Swapping residues in a nanobody against Paragonimus dynein light chain

Target, dynein light chain from Paragonimus: MVTVDIRHTEMEDEMKTAAVDAATHASENFTTEKEMAAYIKSQFDKKFKPVWHCVAGRDFGSYVTHHGGHIIYFYIDDRAFLLFKTG

Starting nanobody (both chains are numbered sequentially): QVQLVETGGGLVQTGGSLRLSCKASGRTSSILVMGWFRQAPGKERDFVAKIRSYSGGTTYADSVKGRFTISRDNASNMVYLLMNNLKPEDTAVYYCAAYSIYTATLRFSEENAYWGQGTQVTVSS

Computed backbone of the complex, before any changes:
């Protein structure tokens, strides 16, 4: 049972849905947050022009500069994901 | 906000094949997962297959692995279920389902999905 909580985003439906899909897939198929973040970043670089960055973990704060419209911060259960684009 | 329409059901003999289609319309960019369930008379609705919209990952019920193939055409918002080597126990109403990022949870269950009307598949012996 997986609960998604989108805390902050500037994305439209397509990117938003793709981010949740990628993170859900990563959570099911990898055990470390580093592997999950790497997978998500890689998928977004392929699908939505580089350069993307992803942080996955628990109990972190963040403040980043990003390309407009290209940020999402969300939880899958108790794990946070920050995904954003620079360039 | 998402509407689903199934087509392709019918009567087929044991060993035969059918392809079911499901067209999604409305707010389709928010669809995270699409798939198929089936309900035989007097039974609960059972999971058949699902496909993720963006990663493309597929999952099948054990009873249909190797016989059924789910696929998706993103351009047309169509999902297909190719059913080969059909058996009488595959007889059921088949329902297309879709999960949106705006559902309360991302469980692939009846309570959190948009549903089509169903299409009857009957496999004669």
């Amino acid at each position: 049972m997986v609960t998604v909580d989108i805390r902050h985003t500037e994305m439209e439906d397509e990117m938003k849905t793709a981010a949740v899909d990628a993170a859900t897939h990563a959570s099911e198929n990898f055990t470390t947050e580093k592997e999950m973040a790497a997978y998500i970043k890689s998928q977004f670089d392929k699908k939505f022009k580089p350069v993307w960055h992803c942080v996955a973990g628990r109990d972190f704060g963040s403040y980043v500069t990003h390309h407009g419209g290209h940020i999402i911060y969300f939880y899958i259960d108790d794990r946070a994901f920050l995904l954003f684009k620079t360039g | 906000q998402v509407q689903l329409v199934e087509t392709g059901g019918g009567l087929v003999q044991t060993g035969g094949s059918l392809r079911l289609s499901c067209k999604a319309s409305g707010r389709t960019s928010s669809i995270l997962v699409m798939g198929w369930f089936r309900q035989a008379p007097g039974k609960e609705r059972d999971f058949v297959a699902k496909i993720r919209s963006y990663s493309g990952g597929t999952t099948y019920a054990d009873s249909v692995k190797g016989r059924f193939t789910i696929s998706r055409d993103n351009a047309s918002n169509m999902v297909y279920l190719l059913m080969n080597n059909l058996k009488p126990e595959d007889t059921a109403v088949y329902y297309c389902a879709a999960y949106s990022i705006y559902t309360a949870t991302l469980r692939f269950s009846e309570e959190n999905a948009y549903w089509g009307q169903g299409t009857q598949v009957t496999v004669s012996s």

All structures and binding effects here are computed rather than measured, so they may be mistaken.

Think of L106→I, in the binder's CDR3, as a swap predicted to be neutral for binding. L106 shares a backbone hydrogen bond with target V2 and rests against V4, while isoleucine only grazes V4. The contacts don't explain why that loss costs nothing. The starting design stays.

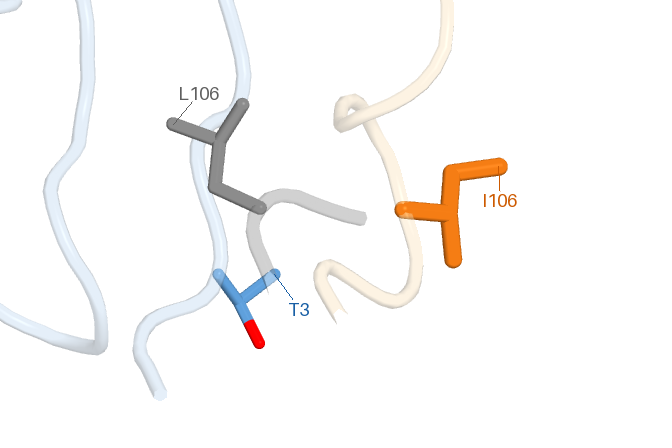
L106→I near target T3, with the old binder overlaid on the new pose, the old side chain gray, the new one orange and target residues blue. The close-ups each come from a single predicted structure, whose polar contacts are dashed; the description keeps to bonds found in a majority of the models.

The R27→K, S29→P, L32→N mutant is predicted to bind far less tightly than the starting design. In the original CDR1, R27 forms a salt bridge with target D13, S29 touches D13 and hydrogen-bonds through its backbone to T17, and L32 lies across T17, V20 and D21. The mutant has no reliable placement. Proline restricts the backbone and asparagine gives up a greasy surface, so either could contribute.

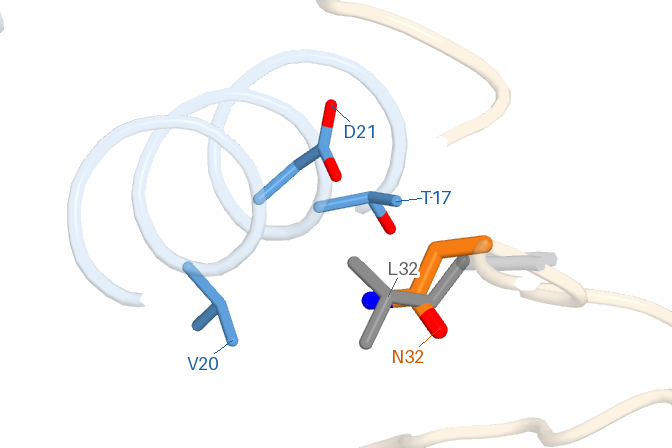
L32→N with target T17, V20 and D21.

I'd call S29→K, S55→V and I101→D together a heavy loser for predicted binding. Binder S55, in CDR2, hydrogen-bonds to target D21 through both backbone and side chain, and I101, in CDR3, leans on K16 and T17. No trustworthy complex emerges. Valine lacks serine's hydroxyl and aspartate brings charge to an already acidic helix, but no swap can be singled out.

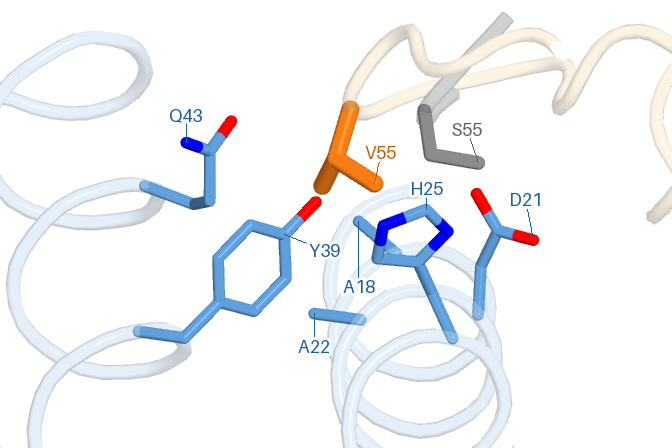
S55→V with target A18, D21, H25 and Y39.

With I31→H, L32→D and Y54→K, the binder's modelled hold loosens sharply and its position becomes uncertain. I31 only brushes target T17, but L32 and Y54 both cover the helix, with Y54 spanning T17, A18 and D21. Charged side chains probably cover it poorly, and aspartate at 32 would face target D21.

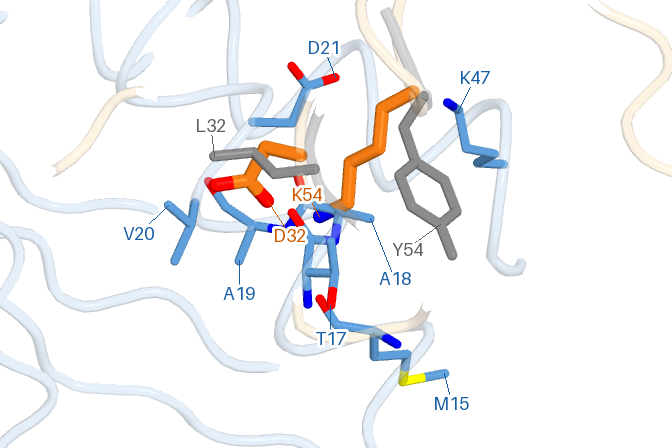
Y54→K and L32→D overlaid on the earlier pose, with target T17, A18, V20 and D21.

The predicted effect of R107→P is that binding gets neither stronger nor weaker. This CDR3 arginine hardly reaches target M1, whereas proline sits against it. A contact with the very tip of the chain may be worth little. The starting design still stands.

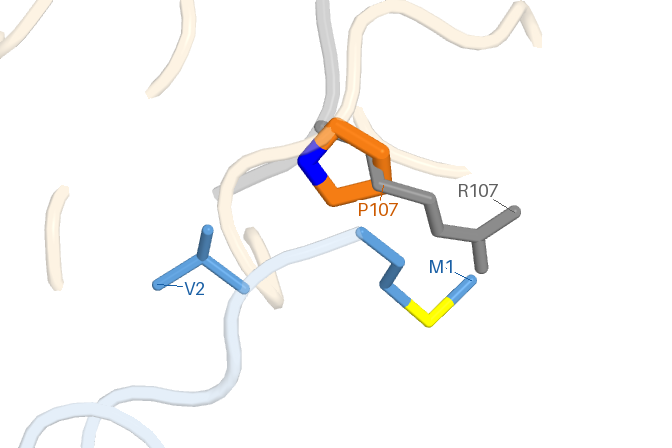
R107→P with target M1 and V2.

Think of S29→L, A104→L and F108→L as a predicted upgrade to binding. Binder L29 keeps the backbone bond to target T17 and rests on E14 instead of D13. Positions 104 and 108 had no lasting contacts, but L104 now pairs with target I6 and L108 with V2, each through backbone hydrogen bonding and hydrophobic contact. Binder L106 switches its backbone partner from V2 to V4, so CDR3 appears to run along the target's first strand in a new register. The swaps share the credit, and this becomes the best design so far.

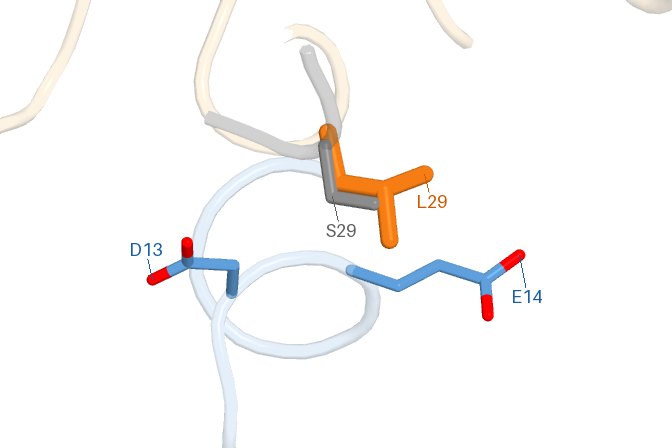
S29→L with target D13 and E14.

The L106→I, S109→E mutant is expected to bind more tightly than the best design so far. Binder 106 keeps its backbone bond to target V4, 109 still touches M1, and binder T105 gains contact with D5. Isoleucine favors strands, which may matter more in the new register than it did earlier, though glutamate could equally be responsible. Both swaps carry forward.

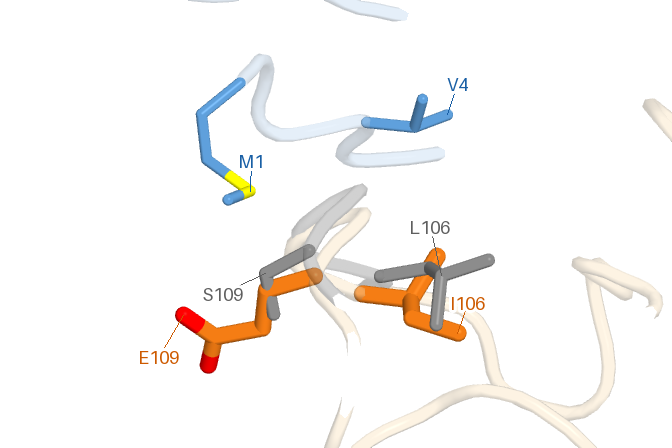
L106→I and S109→E with target M1 and V4.

I'd call S30→P, R52→K and Y54→Q a big loser for predicted binding, with no dependable pose. Binder S30 only skims the target. R52, however, lies on target D21 and T24, hydrogen-bonds to T24 and forms a salt bridge with E28, while Y54 now also reaches E14 and K47. Lysine keeps the charge without arginine's reach, and glutamine lacks the broad ring, so either might hurt.

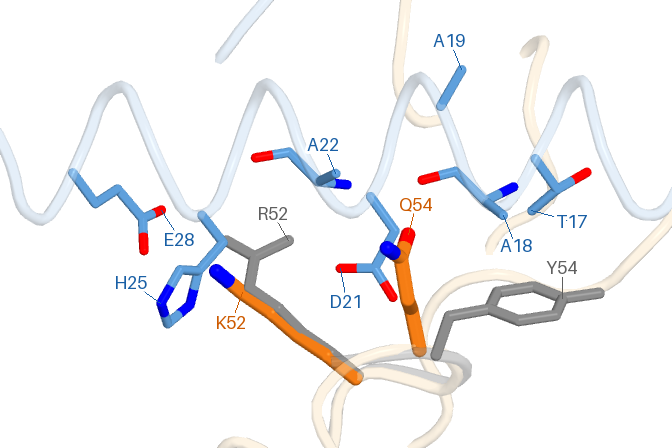
Y54→Q and R52→K overlaid on the earlier pose, with target T17, A18, D21 and E28.

With L29→S alone, the computed hold loosens greatly. Serine keeps the backbone bond to target T17 but loses leucine's contact with D13 and E14. Binder I101 and Y102 pick up target K16, while L104 lets go of I6. Leucine here seems to help seat the whole nanobody, including the distant CDR3 pairing, and it stays.

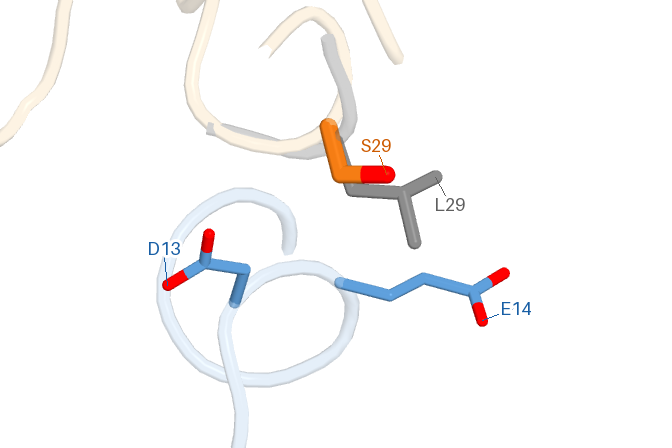
L29→S with target D13 and E14.

The predicted effect of L29→H, S55→F and I101→H is much weaker binding, without a credible placement. Histidines replace binder L29 and I101, the latter now lying on target T17 and V20. Phenylalanine replaces the small serine that bonds to D21 and touches H25. Crowding and a lost hydrogen bond are plausible causes, though the swaps aren't separated.

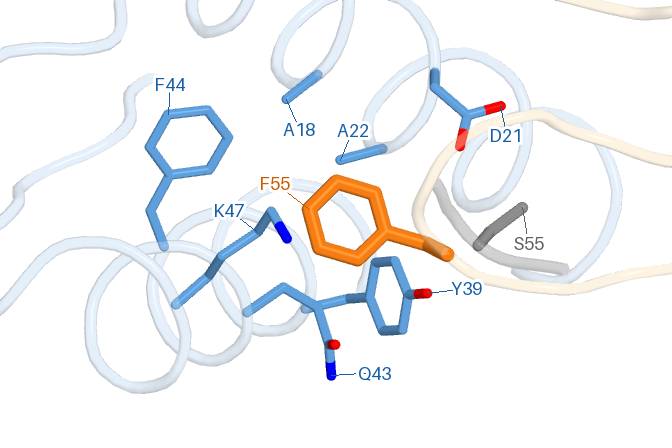
S55→F with target D21, Y39, F44 and K47.

Think of S53→D, I101→G and I106→L as a major downgrade to modelled binding. Aspartate puts a negative charge where binder S53 brushes target D21, glycine removes the side chain covering T17 and V20, and leucine reverses an earlier swap opposite V4. The complex is too uncertain to show which matters most.

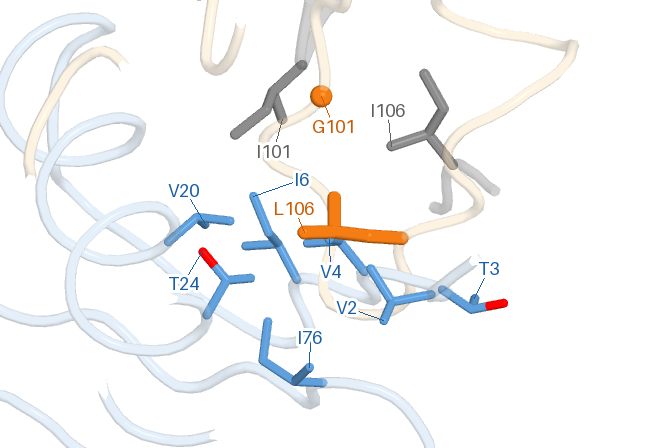
I106→L and I101→G overlaid on the earlier pose, with target V4, I6 and V20.

The L29→S, L108→Y mutant is expected to bind less tightly than the best design so far. Serine retains the contacts with target D13, E14 and T17 this time, but binder Y108 holds none of leucine's contacts with V2 and V4. Binder L104 again releases I6, and Y102 bonds to D13 and K16. The drop is smaller than for L29→S alone, so tyrosine can't simply be blamed, and the contacts don't clearly explain the difference.

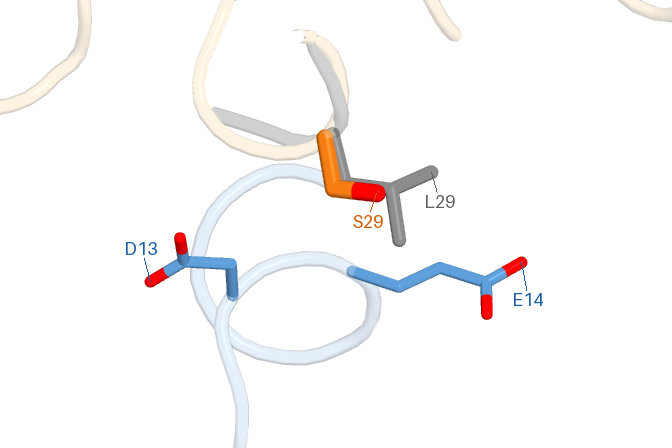
L29→S with target D13 and E14.

I'd call R27→K, L29→F and L108→I a clear loser by a wide predicted margin. The swaps look conservative, yet the model can't place this binder reliably. They alter the salt bridge to target D13, the leucine on D13 and E14, and the leucine on V2 and V4. Shape may matter as much as chemical class at one or more of these sites.

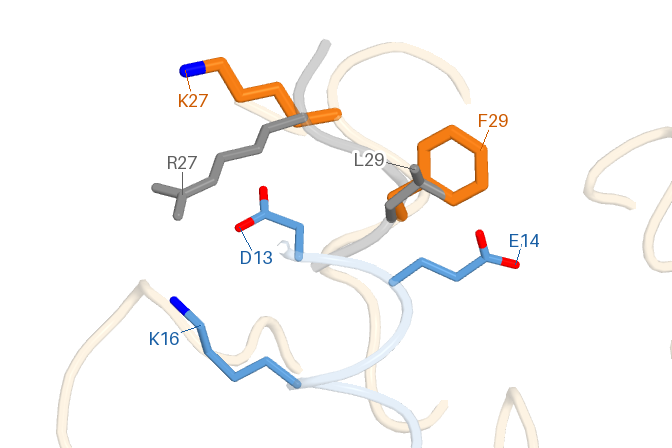
L29→F and R27→K with target D13, E14 and K16.

With S30→W and Y54→A, the predicted hold loosens drastically and no firm pose remains. Tryptophan adds bulk where binder S30 just brushes target D13 and T17. Alanine removes the ring that spreads from E14 to K47. Either could unseat the binder from the helix.

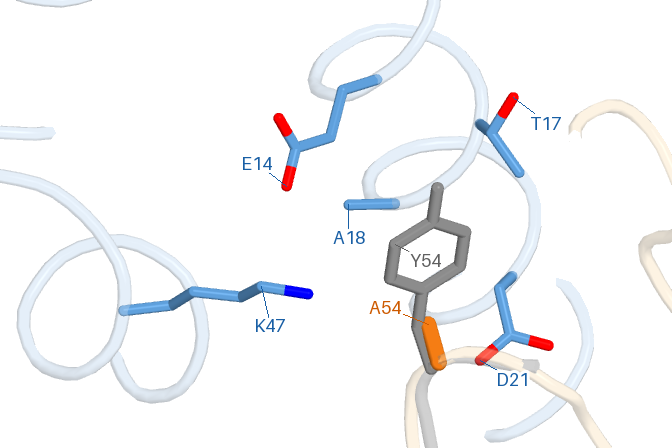
Y54→A with target E14, T17, A18, D21 and K47.

The computed effect of Y54→L, L104→R and I106→M is weaker binding. Binder L54 still covers target T17, A18 and D21, but loses E14, K47 and the backbone bond to D21. R104 and M106 make no lasting contact where their predecessors paired with I6 and V4, and binder T105 loses its hydrogen bond to D5. Binder I101 and Y102 gain helix contacts, apparently too little to offset the losses at both sites.

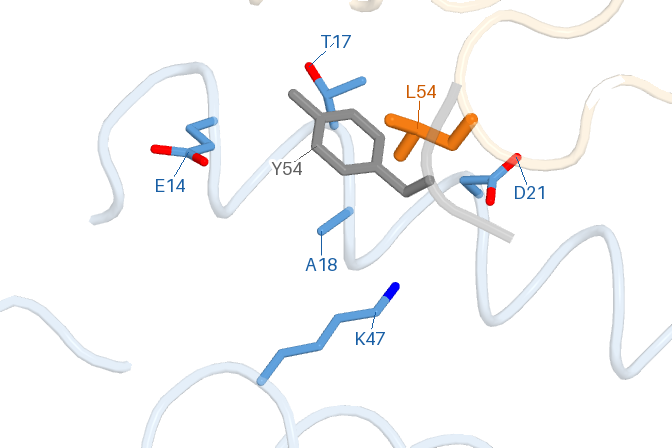
Y54→L with target E14, T17, A18, D21 and K47.

Think of V33→I as a predicted upgrade to binding. Neither side chain at this CDR1 position holds a contact with the target, and binder I101 even loses touch with T17, so the contacts don't explain the gain. The extra methyl group might improve packing inside the nanobody. This becomes the best design so far.

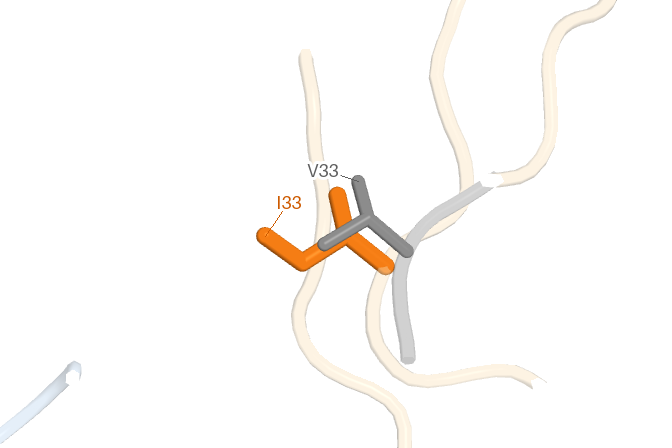
V33→I, with no target residue close enough to be drawn.

The R52→T, S53→Q mutant is predicted to bind far less tightly than the best design so far. Binder R52 stretches over target D21, T24 and H25 to its salt bridge with E28, whereas the short, uncharged threonine only grazes D21. Q53 gains a backbone bond to D21 that serine lacked. Losing arginine is the likelier cause, though it isn't tested alone.

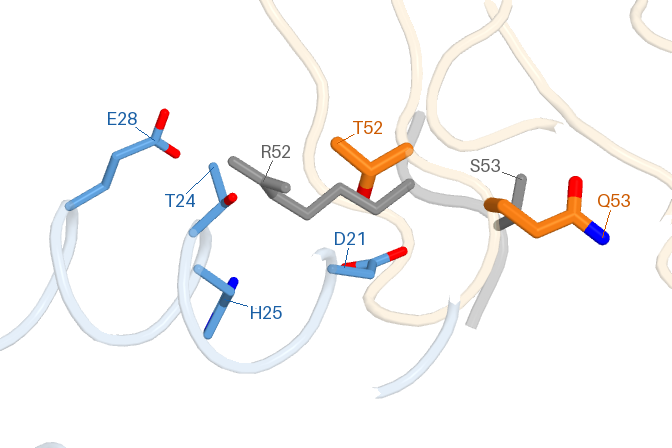
R52→T and S53→Q with target D21, T24, H25 and E28.

The best design overall carries S29→L, V33→I, A104→L, L106→I, F108→L and S109→E. It has a confidently modelled interface and is predicted to bind far better than the start.

Final nanobody: QVQLVETGGGLVQTGGSLRLSCKASGRTLSILIMGWFRQAPGKERDFVAKIRSYSGGTTYADSVKGRFTISRDNASNMVYLLMNNLKPEDTAVYYCAAYSIYTLTIRLEEENAYWGQGTQVTVSS

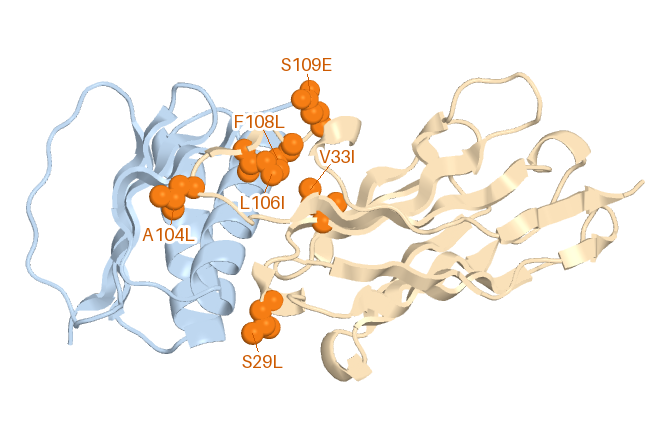
The final complex, with the target pale blue, the binder pale orange and the side chains that differ from the start as orange spheres.

The predictions favor a binder that grips two neighboring features of this target. On the helix from D13 to E28, they favor arginines at binder 27 and 52 for the acidic ends, leucines at 29 and 32, a broad tyrosine at 54, and a small hydrogen-bonding serine at 55 beside target D21. Along the target's first strand, they favor backbone pairing by hydrophobic L104, I106 and L108 opposite I6, V4 and V2, with T105 bonding to D5. Isoleucine at 33 helps without touching the target.

The predictions disfavor serine at 29, the only loss traced to a single swap. Grouped swaps also suggest avoiding new acidic residues near target D21, smaller side chains at binder 52 or 54, bulk at 55, and changes that disturb the CDR3 strand pairing.